Binder design notes: a VHH against thioredoxin

The binder covers a mostly nonpolar face of thioredoxin, from Gammaproteobacteria, where helical residues lie beside a strand and a short loop. Thioredoxins are small proteins that reduce disulfide bonds in other proteins. The binder is a nanobody, a single antibody domain that reaches its target through three loops, CDR1 to CDR3. The structures and binding outcomes on this page all come from a structure prediction model; none has been measured. Residues are counted straight along each chain, not by an antibody numbering scheme.

Target, thioredoxin: MSQIESLQGKEVTVLFGTWCHDSEREVPRLFKLLDQSEVDLQNLTLFAVDRKKTDPDGFAARLELQYTPTIIVSEGGQEIARIIERPLEGLATDLQSQLSP

Starting design: EVQLVESGGGLVQAGDSLRLSCTASGRTDDILATAWFRQAPGKEREFVSVIYTFFGYTDYADSVRGRFSISADSAKNTVYLQMNSLKPEDTAVYYCAVNTSGRLKRNYGPPLYDHWGQGTQVTVSS

Predicted starting complex, target first:
Amino acid sequence: MSQIESLQGKEVTVLFGTWCHDSEREVPRLFKLLDQSEVDLQNLTLFAVDRKKTDPDGFAARLELQYTPTIIVSEGGQEIARIIERPLEGLATDLQSQLSP
Amino acid sequence: EVQLVESGGGLVQAGDSLRLSCTASGRTDDILATAWFRQAPGKEREFVSVIYTFFGYTDYADSVRGRFSISADSAKNTVYLQMNSLKPEDTAVYYCAVNTSGRLKRNYGPPLYDHWGQGTQVTVSS
């Protein structure tokens, strides 16, 4: 079974900065985890933000972005998990913990 | 703005290799992804390959996976498409395109790309 099978059919949004070392480290780890799994996301969206952590359309503010990167998992348009900046115990473990009832 | 110039197209025989180049100039710091698309006569433009140079992530259409390879030389602001084991069905005008809008989806459709090159012809004879 995949370590992240709970992401099956979910929406994932990643807010990141091209100026941000944590984004450069953590976002490829998400890609690798997804590539090593059989999980099919409903959607994977990447949002680049400026150094003030904003974007022209105000999406970051509406998502209450405070640190980059932030990985948001949603179902039916509703946020159900959020990894802020970096995982505490590893990306797969942290996602599984937040997504378990 | 960003300007893109493709080069490297030509006429080759089935089984041959060809390398396309896409050189970007202007405000290249905003480029998040560079992709190749192709369009055969009478057909819609289709996705070929993408590279997210900041992340080092690459992906390919199923029809070219294992035969084509995308890479970047950031010092030259150039993205390459190495096309091996070419088939007559690969005949098309190849376009490079970039996303600078800050919003990308995994589904790689043309509307996600806001700057396009003029295209380079690749013709593969049998």

On the target, F16, V27, P28 and F31 form a greasy patch, with S23, E24 and T18 at its edge and D35 further along the helical side. The strand residues L44 to A48 lie alongside. In the starting design, the binder's CDR2 covers the patch: F55 sits against F16, V27, P28 and F31, F54 against T18 and E24, Y57 against F31 and D35, and Y52 against L46. CDR3 runs along the strand, where G102, L104 and R106 make backbone hydrogen bonds to A48, L46 and L44. R106 also forms a salt bridge with D35. L32, in CDR1, touches A48. This is the first working design, and each candidate below is compared with the working design of the moment.

The first candidate combines F55W in CDR2 with P111G in CDR3. Next to the working design, this variant is predicted to bind the target worse, so neither edit is kept. F55 fills the greasy patch, while P111 has no lasting contact with the target. The model places neither new side chain reliably, so the new contacts can't be read. One possible reason is that glycine, more flexible than proline, loosens CDR3; the pair doesn't show which edit is to blame.

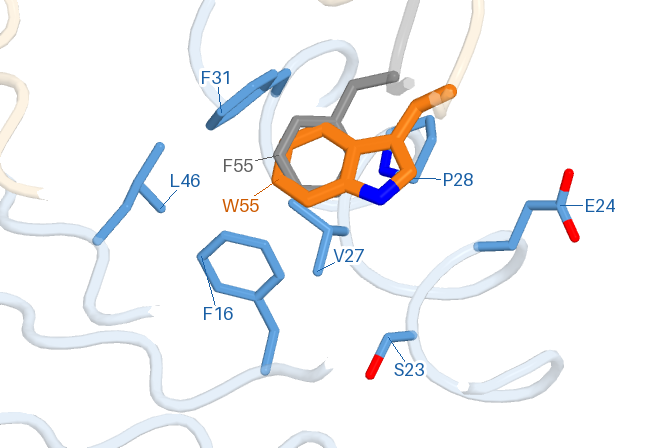
Close-up of F55W, with the old side chain gray, the new one orange and target residues blue, including F16, V27, P28 and F31. Dashes in these pictures mark polar contacts in a single prediction; the text follows the consensus of the predictions, so the two can differ.

The next candidate makes R103E and K105F, both in CDR3. If both edits are made, binding is predicted to be comparable, and the working design stays as it is. R103 lies against T45 and F47 of the target; E103 keeps only T45. K105 makes slight contact with N43, L44 and T45, whereas F105 settles against N43. The backbone hydrogen bonds from G102, L104 and R106 are missing from this model, yet the outcome holds level, which the contacts don't explain.

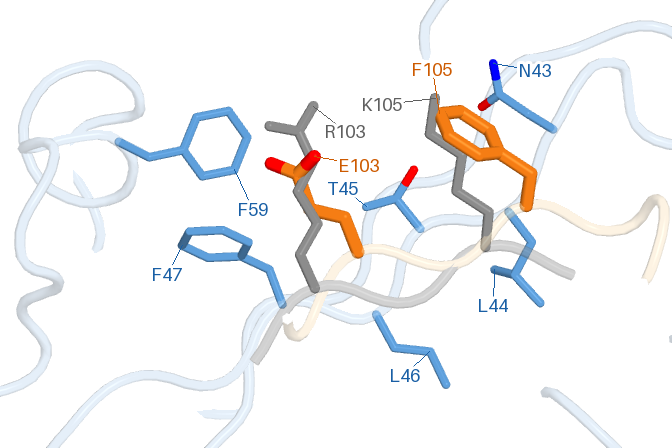
Close-up of R103E and K105F, with target residues N43, L44, T45 and F47 among those drawn.

L32P in CDR1 comes together with F54Y in CDR2. Put simply, the pair is predicted to make this binder stick to the target less tightly, and it is dropped. L32 touches A48, and F54 rests against T18 and E24. Neither replacement has a dependable position in the model. Proline restricts the backbone and may disturb CDR1, but the result can't be assigned to either edit.

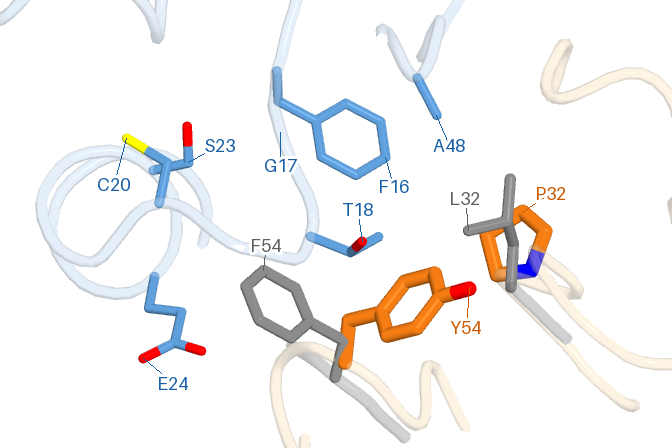
Close-up of F54Y and L32P, with target residues T18, E24 and A48 among those drawn.

Another candidate carries T53S in CDR2 and R103Q in CDR3. Log: mut=T53S+R103Q vs ref=the working design -> predicted equivalent. The working design is unchanged. Position 53 has no lasting target contact before or after. Q103 keeps T45 but loses F47, as E103 did. The backbone bonds rearrange: G102 now pairs with L46, the earlier bonds to A48, L46 and L44 are gone, and the R106 side chain bonds to the backbone of V39. With R, E and Q all on a par here, a positive charge at 103 seems unnecessary.

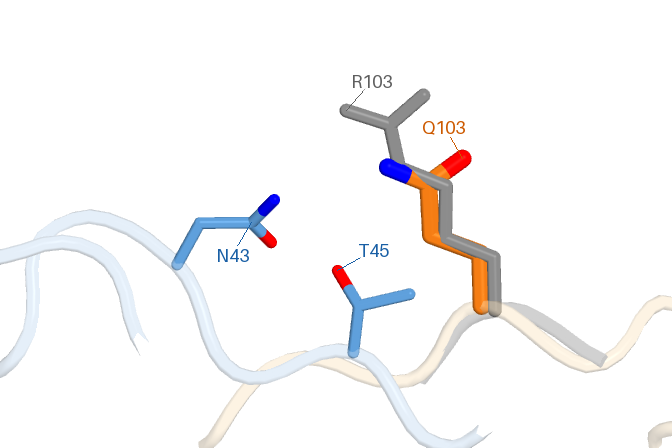
Close-up of R103Q, with the old binder laid onto the new pose and target residues N43 and T45 drawn.

Y57N in CDR2 is paired with L104V in CDR3. Next to the working design, this variant is predicted to bind the target worse, and it isn't carried forward. Y57 lies against F31 and D35. L104 both covers L46 with its side chain and bonds to it through the backbone. The positions of N57 and V104 are too uncertain to interpret. Valine is smaller than leucine and may cover L46 less well, though the change at 57 could matter as much.

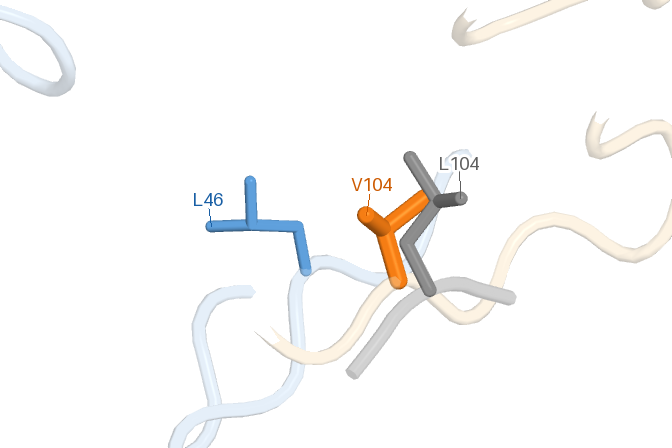
Close-up of L104V, with target residue L46 drawn.

This candidate has F55W in CDR2 and K105Q in CDR3. If both edits are made, binding is predicted to be better, so the pair enters the working design. W55 keeps all four patch contacts of F55, adds E24, and its side chain hydrogen-bonds to the backbone of S23. Q105 still makes only slight contact with L44 and T45. Y52 now reaches F31 as well. The larger aromatic ring, which can also hydrogen-bond, probably suits this patch, although K105Q may contribute. The same F55W came out worse beside P111G, so its partner matters.

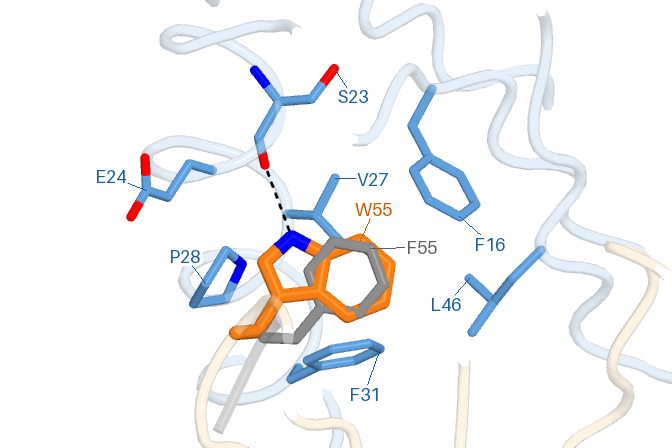
Close-up of F55W, with target residues F16, S23, E24, V27, P28 and F31 among those drawn.

Y57P in CDR2 is joined by Q105K in CDR3, which restores the starting residue at 105. Put simply, the pair is predicted to make this binder stick to the target less tightly, and the working design keeps Y57 and Q105. There, Y57 rests against F31 and D35 and also hydrogen-bonds to D35, while Q105 only grazes L44 and T45. Neither new residue is placed with confidence. The contacts don't say which edit does the harm.

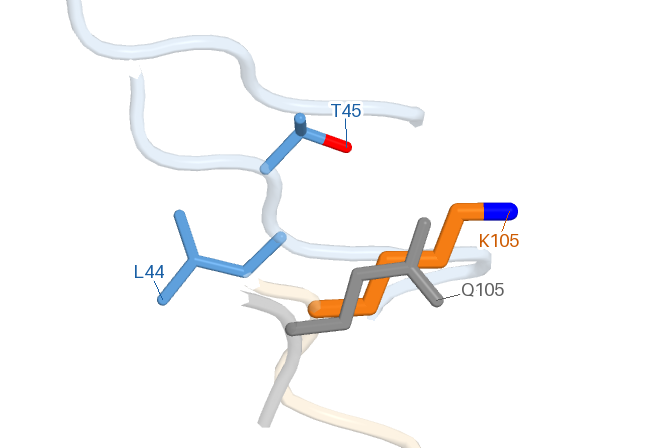
Close-up of Q105K, with target residues L44 and T45 drawn.

Two neighbors in CDR2 change next: F54M and W55R. Log: mut=F54M+W55R vs ref=the working design -> predicted far worse. Both are rejected. F54 contacts F16, T18, S23 and E24, and W55 fills the greasy patch. The model can't settle either replacement. Arginine would bring a positive charge to a largely nonpolar patch, a likely reason for the large drop, though F54M may add to it.

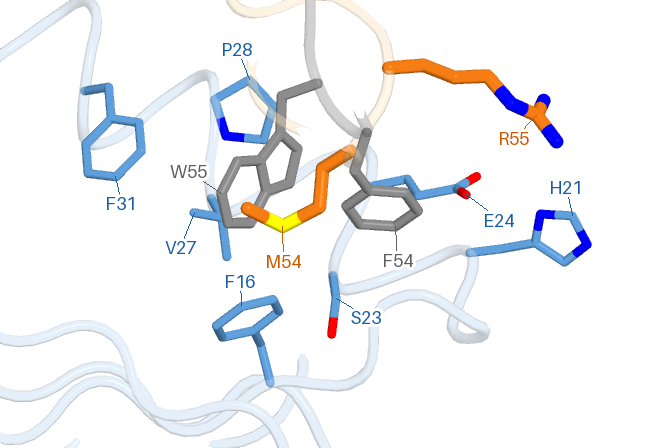
Close-up of F54M and W55R, with target residues F16, S23, E24, V27, P28 and F31 among those drawn.

F54N and Y57H, both in CDR2, form the next candidate. Next to the working design, it is predicted to bind the target worse, and neither edit is kept. F54 lies over F16 and its neighbors, and Y57 meets F31 and D35. No trustworthy contacts can be read for N54 or H57. Asparagine is smaller and more polar than phenylalanine, so it may cover F16 poorly; the part played by Y57H stays open.

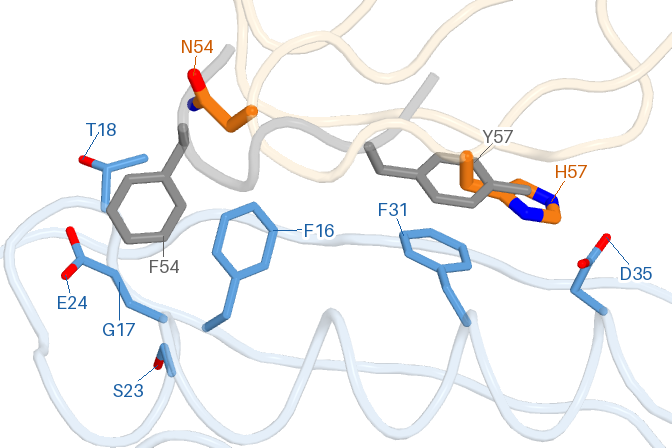
Close-up of F54N and Y57H, with target residues F16, T18, E24, F31 and D35 among those drawn.

Also in CDR2, Y52D is combined with Y57L. If both edits are made, binding is predicted to be poorer, and the working design stands. Y52 sits against F31 and L46, two nonpolar target residues, and Y57 against F31 and D35. Neither D52 nor L57 gets a firm position. A negative charge beside F31 and L46 is a plausible cause, but Y57L isn't tested apart from it.

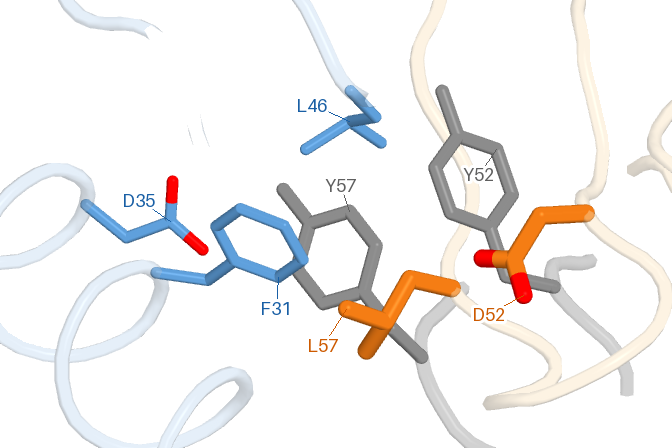
Close-up of Y57L and Y52D, with target residues F31, D35 and L46 drawn.

The next pair is F54T and Y57I, again in CDR2. Put simply, it is predicted to make this binder stick to the target less tightly, and it is set aside. This time the new contacts are readable. T54 keeps only T18, losing F16, S23 and E24. I57 meets P28 and F31 but gives up D35. W55 loses its hydrogen bond to S23 and its contact with E24, and L104 no longer covers L46, while L32 gains F16. The small threonine probably leaves part of the surface uncovered, though the two edits can't be separated.

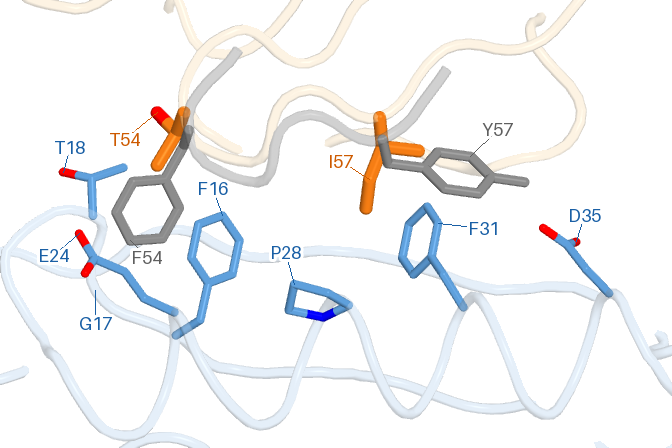
Close-up of F54T and Y57I, with target residues F16, T18, E24, P28, F31 and D35 among those drawn.

Y57H returns, now with L104P in CDR3. Log: mut=Y57H+L104P vs ref=the working design -> predicted worse. The working design doesn't change. L104 covers L46 and bonds to it through the backbone. The model is unsure of both H57 and P104. Proline has no backbone N-H to offer, so it may weaken the pairing with the strand, but Y57H was also present in an earlier losing pair.

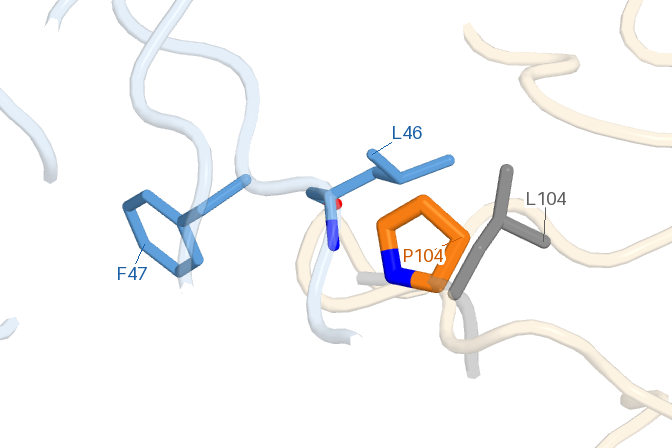
Close-up of L104P, with target residues L46 and F47 drawn.

L32M in CDR1 is tried with R106Y in CDR3. Next to the working design, this variant is predicted to bind the target far worse, and it is discarded. L32 has only light contact with T18 and A48. R106 does more: it forms a salt bridge with D35, lies against L44 and bonds to L44 through the backbone. Neither new side chain is reliably placed. Tyrosine lacks the positive charge that faces D35, the likelier source of the loss.

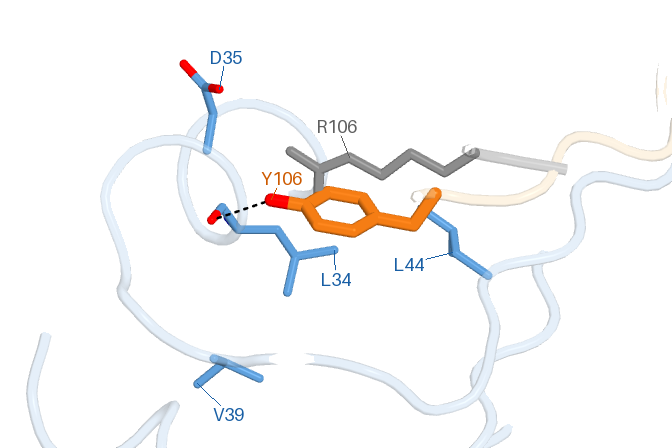
Close-up of R106Y, with target residues L34, D35, V39 and L44 drawn.

Next come G102S and L104Q, both in CDR3. If both edits are made, binding is predicted to be poorer, and neither goes forward. S102 keeps the backbone bond to A48 and gains contact with F47. Q104 keeps its backbone bond to L46, but its side chain no longer covers that residue. Y52 also loses F31. A polar side chain is probably a weaker match for L46, though G102S isn't cleared.

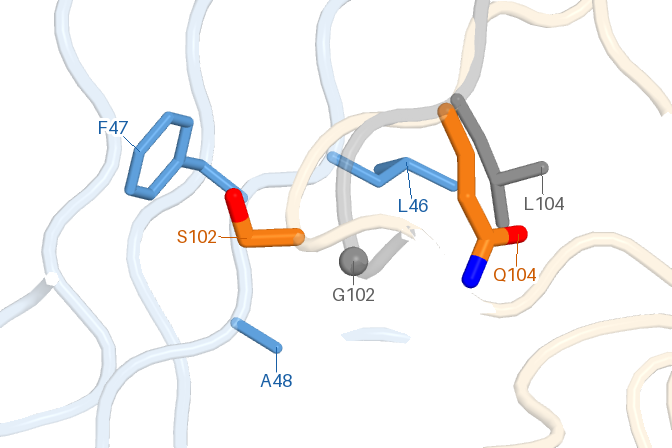
Close-up of G102S and L104Q, with target residues L46, F47 and A48 drawn.

G102S appears again, this time with R106Q. Put simply, the pair is predicted to make this binder stick to the target less tightly, so the working design retains G102 and R106. No clear contacts emerge for S102 or Q106. Glutamine is polar but uncharged, so the salt bridge with D35 can't form, which probably hurts; G102S could share the blame.

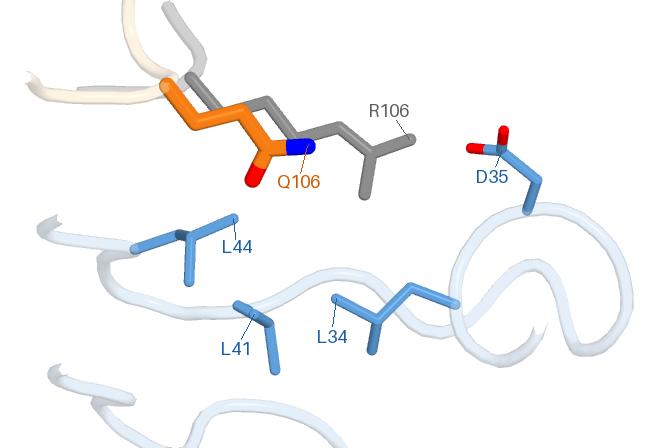
Close-up of R106Q, with target residues L34, D35, L41 and L44 drawn.

Back in CDR2, Y52I is paired with Y57P. Log: mut=Y52I+Y57P vs ref=the working design -> predicted better. Both edits are adopted. I52 keeps F31 and L46. P57 gives up D35 and lies against V27, P28 and F31. The whole pose shifts: L32 reaches F16, T53 reaches T18, and W55 hydrogen-bonds to the backbone of T18, while F54 loses T18, S23 and E24. Nonpolar side chains at 52 and 57 probably suit the greasy patch, but Y57P lost beside Q105K, so the pairing or the new pose may be what counts.

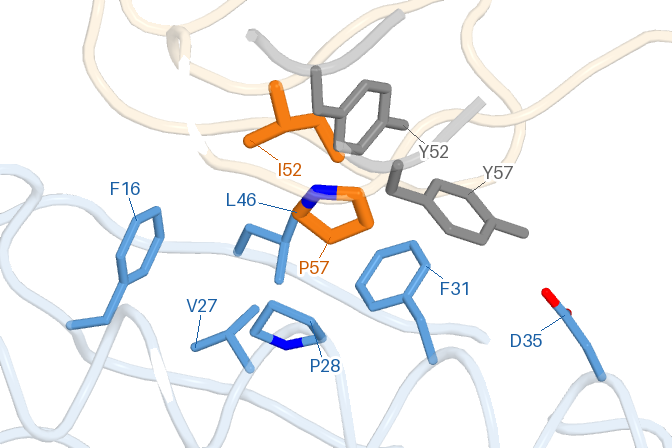
Close-up of Y57P and Y52I, with target residues F16, V27, P28, F31, D35 and L46 drawn.

L112D and Y113F, late in CDR3, make up this candidate. Next to the working design, it is predicted to bind the target better, and both edits are kept. Neither position has lasting contact with the target, before or after. The only gain listed is R103 against T45, which hardly explains the result. The cause is unclear.

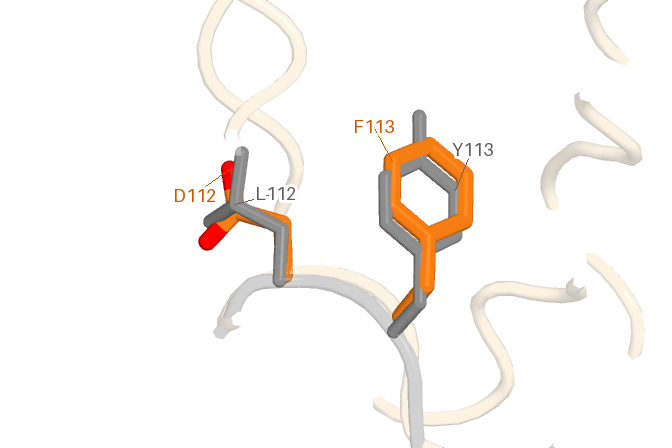
Close-up of L112D and Y113F, with no target residue close enough to be drawn.

That candidate is the overall best. It carries Y52I, F55W, Y57P, K105Q, L112D and Y113F, and it is predicted to bind far better than the starting design, with moderate confidence in its interface.

Final design: EVQLVESGGGLVQAGDSLRLSCTASGRTDDILATAWFRQAPGKEREFVSVIITFWGPTDYADSVRGRFSISADSAKNTVYLQMNSLKPEDTAVYYCAVNTSGRLQRNYGPPDFDHWGQGTQVTVSS

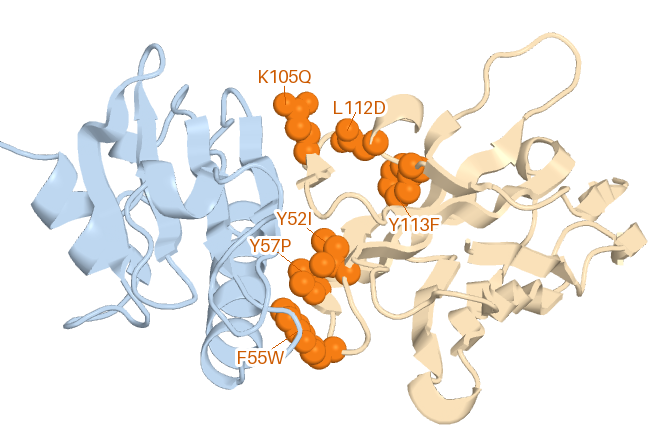
The whole final complex, with the target pale blue, the binder pale orange and the side chains that differ from the start shown as orange spheres.

What this target wants, as far as the predictions favor anything, is a nonpolar CDR2 over the F16, V27, P28 and F31 patch and a CDR3 that pairs with the strand. Position 55 favors a large aromatic: W55 is in the best design, and the one charged replacement, W55R, belongs to a far worse pair. Position 52 should stay nonpolar in contact with F31 and L46; isoleucine works there, and aspartate is best avoided. Position 57 is less settled. Proline succeeds beside I52 but not beside K105, and N, H, L and I all appear only in losing pairs. F54 is worth leaving alone, since Y, M, N and T all came out worse in company, even though F54 makes less contact in the final pose.

In CDR3, R106 deserves the most protection: it needs its positive charge opposite D35, and both uncharged replacements lost. L104 should remain leucine to cover L46, as V, P and Q each sat in losing pairs. G102 is best kept, with less certainty. Position 103 is forgiving. D59 of the binder lies near D35 of the target with the same charge, a possible weak spot that no edit has tested.